Scientist: The target is an Asp/Glu/hydantoin racemase from Pseudomonas, or possibly one domain of it.

Target sequence: MLGIGEAAMHAASMLSVRYSILTSLPRSIHIIERNIHSYGLQRRCANIHAADIPVLELERDPAHYLRLRALGLQILRDDRSECLVMGCAGMSQWAQRLQEDLGVPVVDGVQVALKWVESLVQLRLGSSKSLSYAWPLGKVV

Starting binder sequence: DLDDLLAILIRSLVAQLGDGDIESYADAAHALERILRDYGGSMSPKLRRFAERELRRMRRYIRRNS

In silico complex, binder last:
């Protein structure tokens, strides 16, 4: 099934041998852990971290960006990761800015999923039941 | 085609909504807002109406529970 989180983790696995995930709330960590194992993408994931800021609060105050940047720097140092994945769509809007500031790839799962949709159309690859577990570049041959 | 693949993506957002989980609704709403912003003009009218209806449902849930 085509999903935003799955797309992000595939992209991170293509871009790096070690990535970390930053999400909004601690309770999301268990959900992301379960999902990453179901995708089979846990091998290159060093850790999953939470900012402990609800998505709605992130939207209200752009000053949270500075806290996210500081946390991203700390995560990359602690995990020795080469890539950061935004663990929720509410943070993915800052992925480009974070990438510029952190100096590593920062994956925007919404953008990746949409660009992969465009790529599939350009390659004349339609949706199929046989693609239930895979993206065209990662899981289906 | 583009409509079919976007529909799969939007349905995956809807499927991730958790009863009593405002965070899942806020996250899904943010993703769907961006999909509509960037691709709404490329959607069929039927898919766009579905996406817009789902976004309104997510926003209503958030207002009720925040």
């Amino acid at each position: 099934m085509l999903g935003i989180g799955e797309a992000a983790m595939h992209a991170a696995s293509m871009l790096s041998v070690r990535y970390s995930i930053l999400t909004s709330l601690p309770r999301s960590i268990h959900i992301i852990e379960r999902n990453i194992h179901s995708y089979g993408l846990q091998r290159r994931c060093a850790n999953i971290h939470a900012a402990d800021i609800p998505v709605l609060e992130l939207e209200r105050d752009p000053a949270h960006y500075l806290r996210l940047r500081a946390l991203g720097l700390q995560i990359l140092r602690d995990d020795r990761s080469e890539c950061l994945v935004m663990g929720c769509a509410g943070m993915s809007q800052w992925a480009q800015r974070l990438q510029e500031d952190l100096g590593v790839p920062v994956v925007d799962g919404v953008q990746v999923a949409l660009k992969w949709v465009e790529s599939l159309v350009q390659l004349r690859l339609g949706s199929s039941k046989s693609l239930s577990y895979a993206w065209p570049l990662g899981k289906v041959v | 085609d583009l409509d079919d693949l976007l529909a799969i993506l939007i349905r995956s957002l809807v499927a991730q909504l958790g009863d009593g989980d405002i965070e899942s609704y806020a996250d899904a709403a943010h993703a769907l807002e961006r999909i509509l912003r960037d691709y709404g003009g490329s959607m069929s009218p039927k898919l766009r109406r579905f996406a817009e209806r789902e976004l309104r449902r997510m926003r209503r849930y958030i207002r009720r529970n925040s």

Colleague: All structures and binding effects here are computed predictions, not laboratory measurements.

Scientist: The first step is L9Y+R34K. Binder L9 sits among target L2, G3, I4, A113 and L114, while R34 forms a salt bridge with target D108 and touches V110. Does this help or harm predicted binding?

Colleague: It harms it greatly, leaving no reliable pose. Tyrosine may be too bulky for that greasy pocket, but lysine could share the blame.

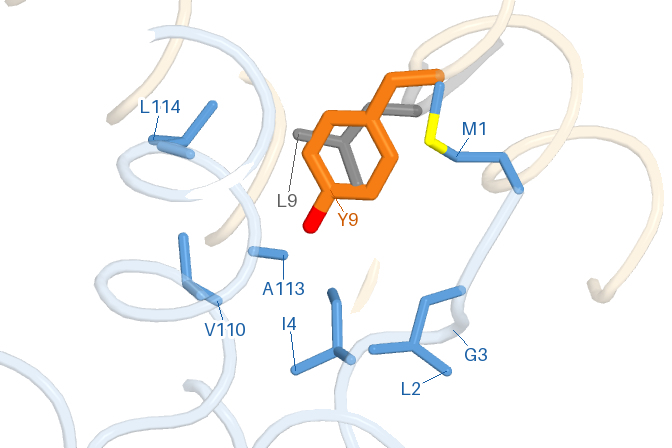
L9Y near target L2, I4, A113 and L114, with the old side chain gray, the new one orange and target residues blue. Each close-up shows one of several predicted models, with close polar atoms joined by dashes; only those that persist from model to model count as bonds in the text.

Scientist: In L5F+L13F, binder L5 starts against target V117 and L120, and L13 against I4. Does the variant gain or lose predicted affinity?

Colleague: It loses affinity. F5 also reaches target V121 and L125 through S127, and F13 keeps I4, but binder L6 leaves V117. The rings may disturb how the first helix sits.

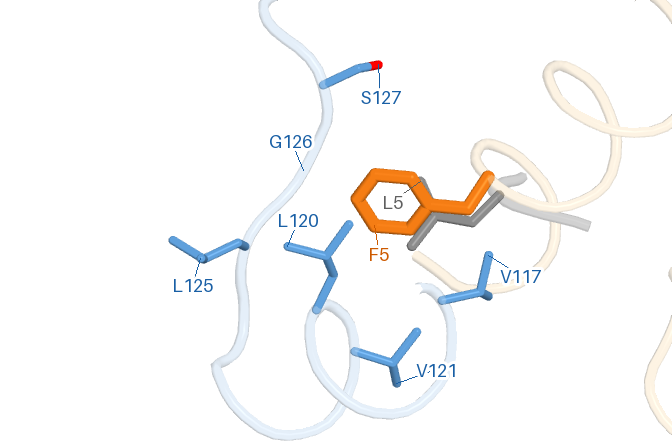
L5F beside target V117, L120, V121 and L125.

Scientist: L9I+Y39F changes that pocket leucine and binder Y39, which touches target L114 and hydrogen-bonds to E118. Can it out-bind the running best in the predictions?

Colleague: No, it falls short. I9 retains only target I4 and A113, and F39 keeps its packing but lacks the hydroxyl that bonds to E118. Either loss could matter.

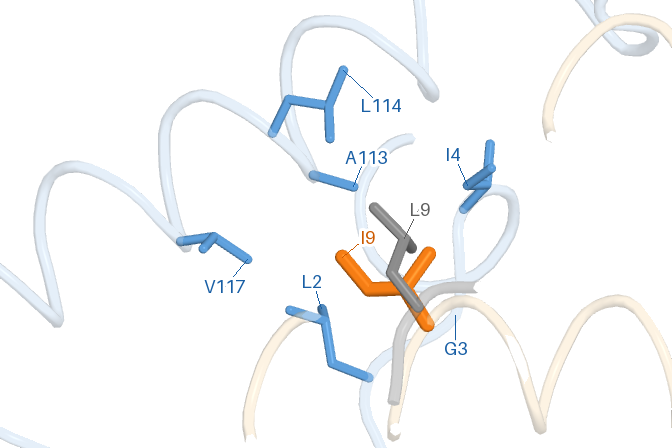
L9I among target L2, G3, I4, A113 and L114.

Scientist: Take L2I+A26M+I62L. Binder L2 touches target V121, A26 touches V55 and L56, and I62 touches L56. Is that predicted to help or harm?

Colleague: Harm. I2 adds target V117, but M26 only grazes V55, L62 has no lasting contact, and binder E23 loses V55. Methionine may crowd a spot suited to alanine, though it isn't tested alone.

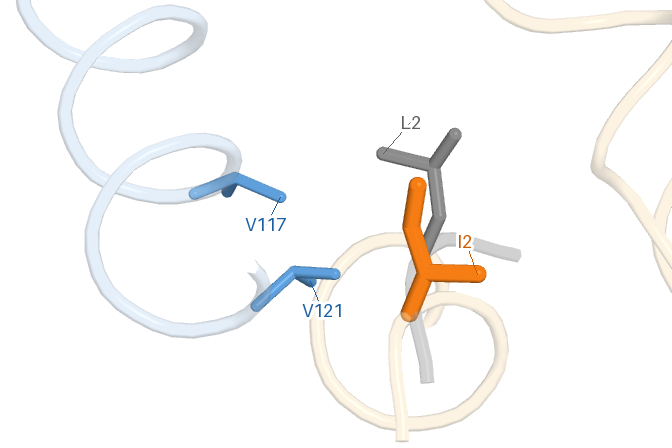
L2I beside target V117 and V121.

Scientist: Now E23D+K46R. Binder E23 hydrogen-bonds to target S24 and the V55 backbone, and packs against L25, P54 and V55. K46 has no stable target contact. Does computed affinity rise or fall?

Colleague: It rises, making this the running best. D23 gives up target P54 but keeps both hydrogen bonds, and R46 makes no stable contact either. The shorter acid may fit more neatly, although the replacements aren't separated.

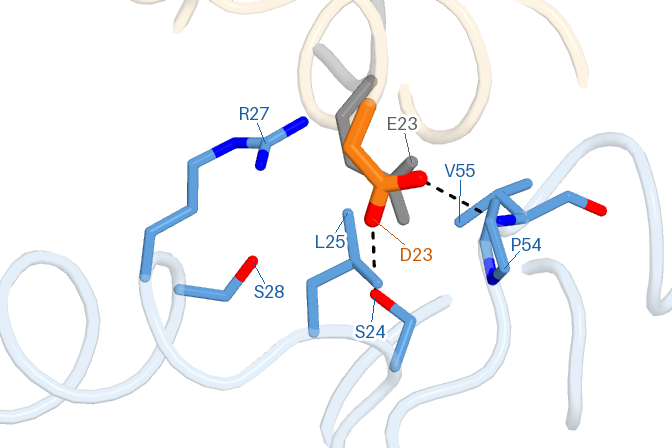
E23D near target S24, L25, P54 and V55.

Scientist: What about L9F+D27L? Binder L9 now rests on target G3 and A113. D27 touches V55, C88 and A89, and hydrogen-bonds to the backbone of A89 and G90. Is it expected to out-bind the running best?

Colleague: No, it falls far short, with no dependable pose. Leucine's side chain cannot make those bonds, and the ring may overfill the pocket.

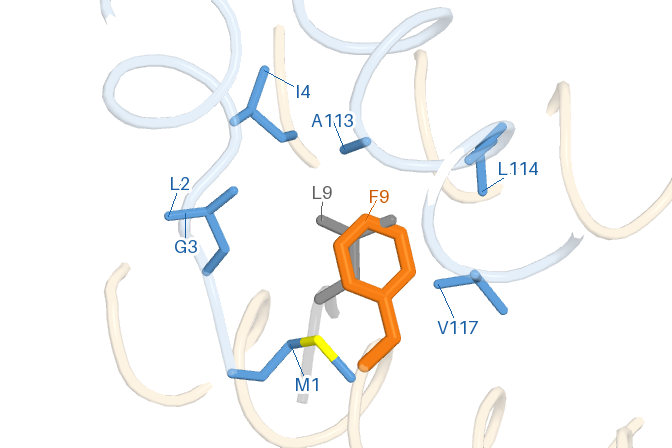
L9F near target G3, I4, A113 and L114.

Scientist: D27N alone changes the same aspartate bonded to the target backbone. Does it help or harm modelled binding?

Colleague: Neither, really, so D27 stays. N27 loses packing on target A89 but keeps both backbone bonds, and binder H30 gains packing on E59. Hydrogen bonding seems more important here than charge.

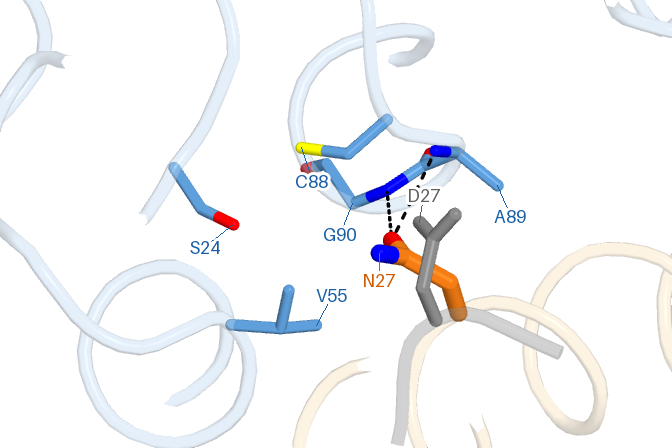
D27N beside target V55, C88, A89 and G90.

Scientist: L5A trims the binder leucine lying on target V117 and L120. Is affinity predicted to go up or down?

Colleague: Down. A5 reaches only V117, and binder L9 loses target G3. Leucine probably covers this hydrophobic patch in a way a methyl group cannot.

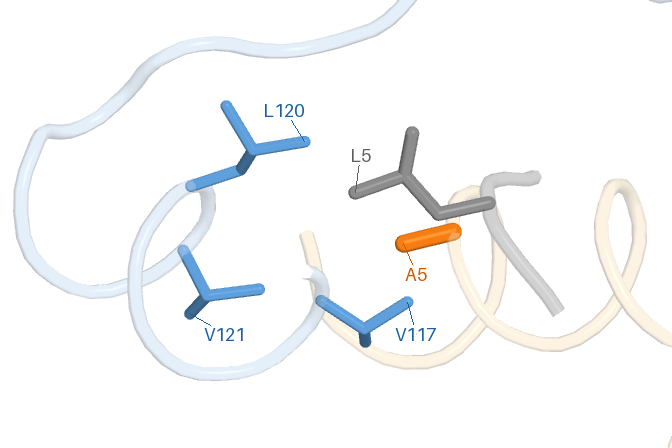
L5A beside target V117, L120 and V121.

Scientist: In S12A+R34Q, binder S12 only brushes target M1, L2 and G3, while R34 pairs with D108. Can the variant beat the running best on predicted binding?

Colleague: No, it binds less well in the model. A12 packs against target M1 and Q34 keeps V110, but the salt bridge goes, as does binder L9's contact with G3. The missing charge is a plausible cause.

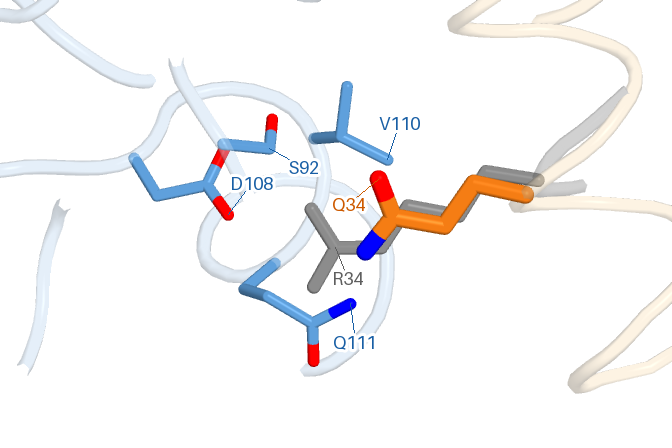
R34Q near target D108 and V110.

Scientist: Consider L2T+L13Y+I62M. Binder L2 contacts target V121, L13 contacts I4, and I62 now grazes L56. What does this do to predicted binding?

Colleague: It harms it badly. T2 hardly reaches V121, while Y13 and M62 keep similar contacts. Binder L9 loses target G3, and D23 its bond to S24. Added polarity at hydrophobic spots may contribute, but no single replacement can be blamed.

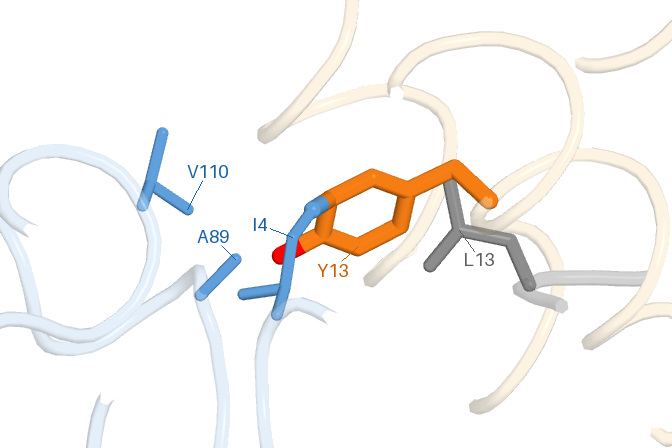
L13Y near target I4, A89 and V110.

Scientist: Next is A26F+H30S+R34Y. Binder A26 sits on target V55 and L56, and R34 pairs with D108. H30 touches A89 and G90, hydrogen-bonding to E59 and the A89 backbone. Does it gain or lose computed affinity?

Colleague: It loses a great deal. F26 adds target E59, and Y34 spreads over S92, V110, Q111 and L114, but the D108 bridge disappears and S30 merely touches A89. Binder D23 trades its hydrogen bonds for a salt bridge with target R27. The rings may push the second helix out of place.

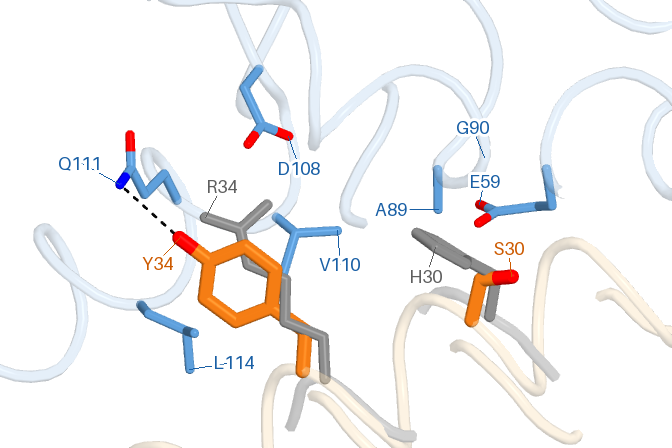
R34Y and H30S near target E59, A89, D108, V110 and Q111.

Scientist: H30V alone replaces that histidine bonded to target E59 and A89. Can it out-bind the running best in the model?

Colleague: Yes, it can, and it carries forward. V30 packs against E59 and A89 without hydrogen bonds. A compact nonpolar group may fit better and cost less to bury than histidine.

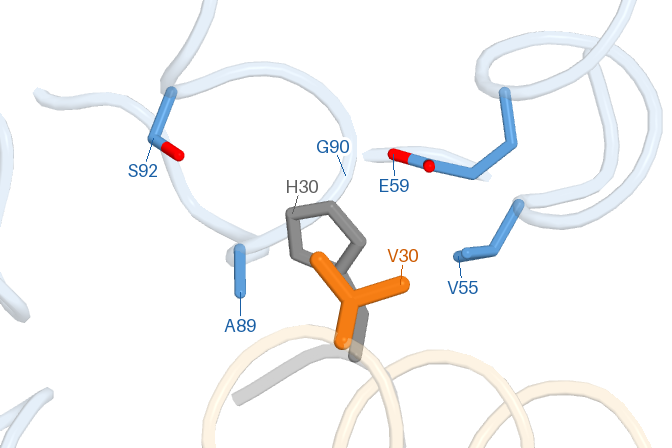
H30V beside target E59, A89 and G90.

Scientist: D23V changes the binder aspartate bonded to target S24 and the V55 backbone. Does it help or harm the predicted binding?

Colleague: It harms it severely. V23 touches only target R27, and binder D27 loses its A89 packing and G90 bond. The aspartate apparently anchors this end of the helix in a way valine cannot.

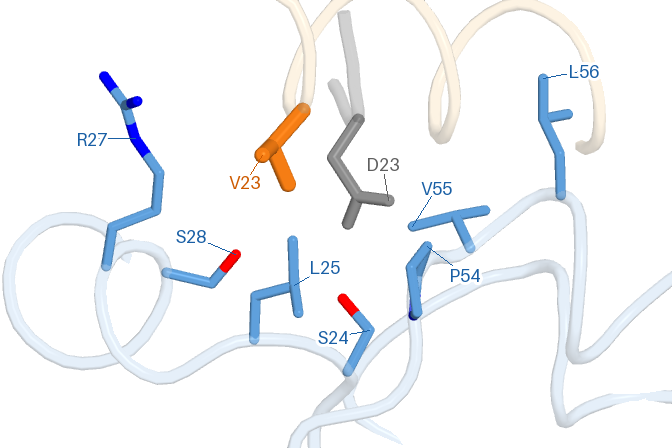
D23V near target S24, L25, R27 and V55.

Scientist: In I8Q+E33R+E54Q, binder I8 lightly touches target M1, L2 and Y133, while E33 and E54 have no persistent target contact. Is affinity expected to be gained or lost?

Colleague: Gained, and all three join the running best. Q8 packs against target M1 and L2 and hydrogen-bonds to the L2 backbone and S127. R33 forms a salt bridge with target E59, and Q54 remains out of contact. The new polar pairings probably help, but their shares are unknown.

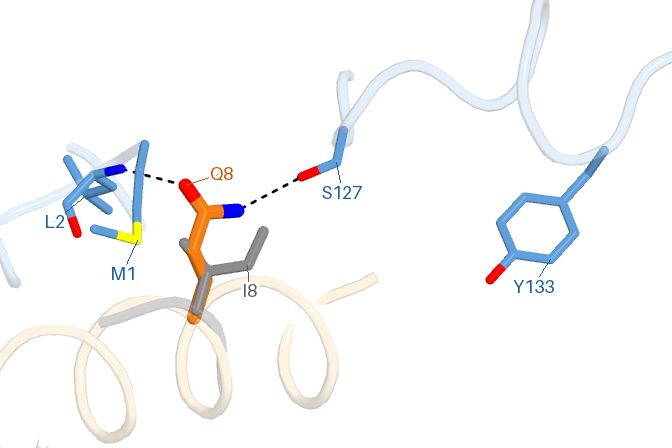
I8Q near target M1, L2, S127 and Y133.

Scientist: D23H+D27P replaces the binder aspartates bonded to target S24 and V55, and to A89 and G90. Is it predicted to outdo the running best?

Colleague: No, it trails by a long way. H23 touches target L25 and R27, and P27 touches V55 and C88, but those hydrogen bonds vanish. Binder I62 also leaves target L56. Proline may additionally distort the helix.

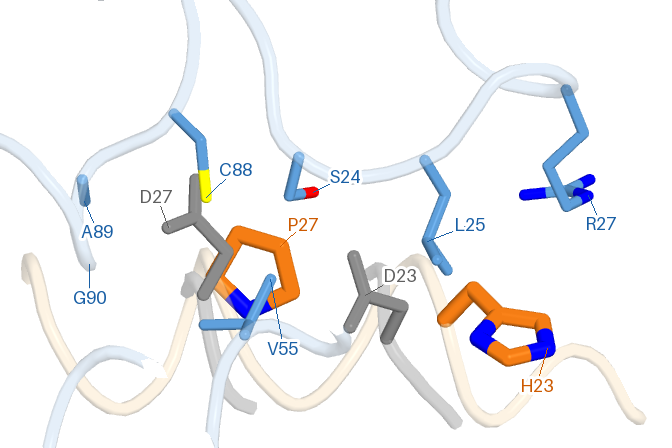
D27P and D23H near target S24, V55, A89 and G90.

Scientist: D23Q puts an amide in place of the acid bonded to target S24 and V55. Help or harm, by the predictions?

Colleague: Harm. Q23 keeps the V55 backbone bond and touches L25 and P54, but loses S24. Binder D27 loses its G90 bond, and I62 its L56 contact. Similarly long glutamate does bond to S24, so the carboxylate probably matters.

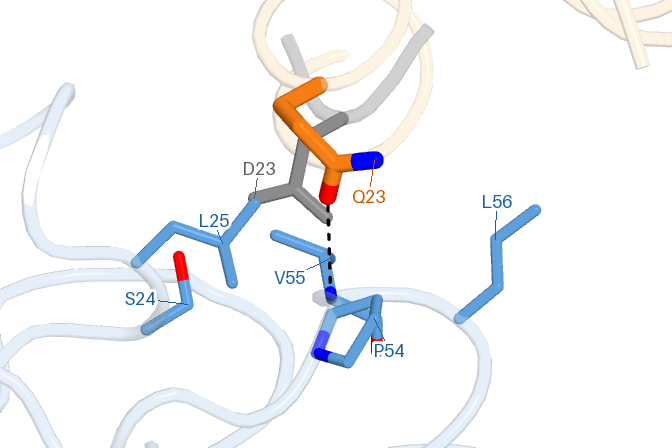
D23Q near target S24, L25, P54 and V55.

Scientist: D21I+D23L alters that aspartate again, along with binder loop residue D21, which forms a salt bridge with target R27. Does modelled affinity rise or fall?

Colleague: It falls sharply, and the binder shifts. I21 lands on target G5 and G87, and L23 on S28, I31 and I32. Binder L13 loses I4, and D27 loses its A89 packing and G90 bond. The acids likely help set the binder's position.

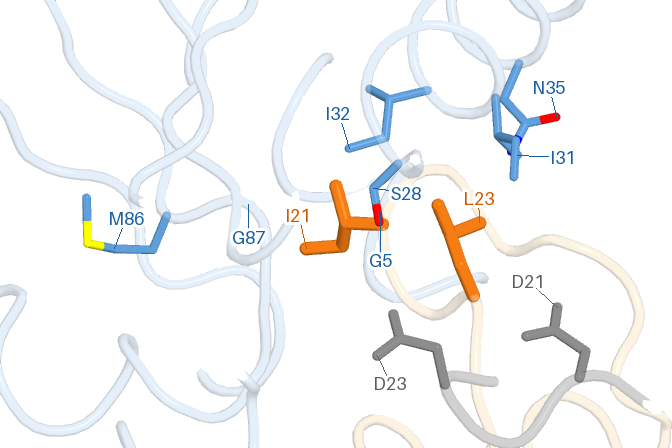
D23L and D21I near target G5, S28, I31, I32 and G87, with the old binder overlaid on the new pose.

Scientist: Take L6A+L13M+D27S. Binder L6 touches target V117, L13 touches I4, and D27 bonds to the backbone of A89 and G90. Can this out-bind the running best computationally?

Colleague: No, it falls short. S27 keeps the bonds but packs only against target C88, M13 keeps I4, and A6 scarcely reaches V117. Binder V30 gains target G90, while L9 loses target L2. Thinner packing overall may explain it.

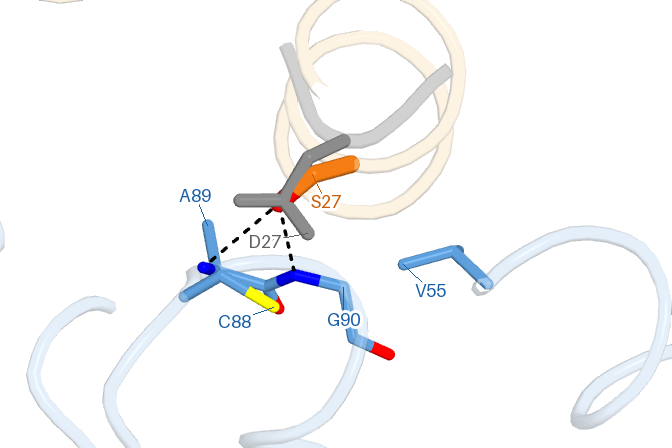
D27S beside target V55, C88, A89 and G90.

Scientist: In L9F+D21N, binder L9 starts against target L2, G3, A113 and L114, and D21 pairs with target R27. Does it help or harm expected binding?

Colleague: It harms it greatly. F9 touches I4, A113 and L114 but leaves L2 and G3, and N21 meets R27 without a salt bridge. Both a poorly fitting ring and the lost charge could contribute.

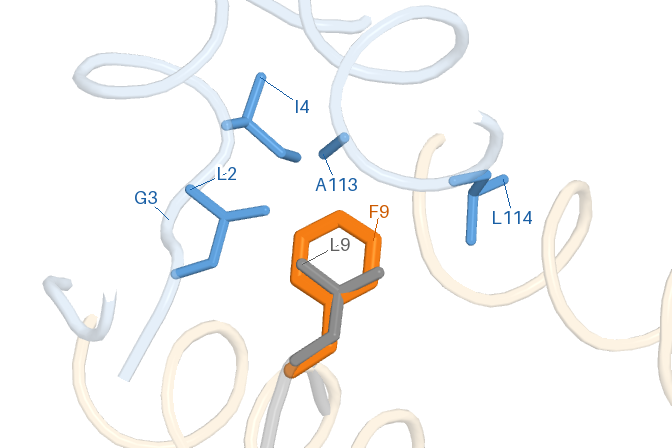
L9F among target L2, G3, I4, A113 and L114.

Scientist: Which design is best overall?

Colleague: The one carrying I8Q+E23D+H30V+E33R+K46R+E54Q. It is predicted to bind far better than the start, with a confidently modelled interface.

Its sequence is: DLDDLLAQLIRSLVAQLGDGDIDSYADAAVALRRILRDYGGSMSPRLRRFAERQLRRMRRYIRRNS

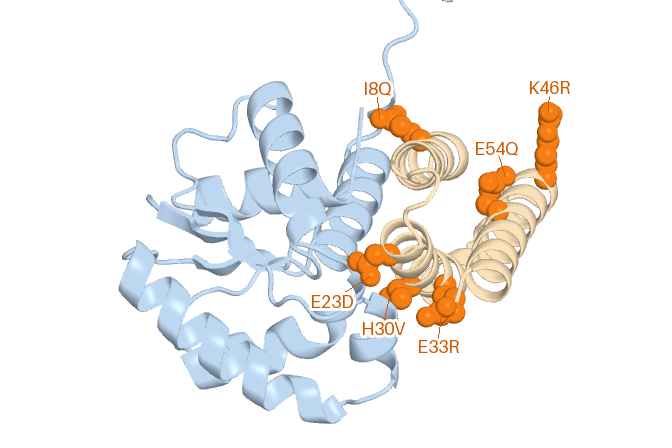
The final complex, with the target pale blue, the binder pale orange and side chains that differ from the start as orange spheres.

Scientist: So what does this target want from a binder?

Colleague: On the binder's first helix, the predictions favor leucines at 2, 5, 6, 9 and 13, covering the target's hydrophobic surface around L2, I4, A113, L114, V117, L120 and V121. Alanine at 5 is too little. Every variant with an aromatic at 9 fares far worse, though each carries another replacement. Glutamine at 8 offers hydrogen bonds at the edge of this patch.

On the second helix, they favor aspartate at 23 for target S24 and the V55 backbone, and aspartate or asparagine at 27 for the A89 and G90 backbone. The best design also has a small alanine at 26, a compact valine at 30, and Y39 bonded to target E118, with I35 against target L114 and the third helix's I62 against L56. Its charges complement the target's: binder D21, R33 and R34 meet target R27, E59 and D108, respectively.

The predictions argue against losing the acid at 23 and, less certainly, against breaking those salt bridges or adding bulk at 9 and 26. Touching more of the target is not enough if it unseats the existing anchors.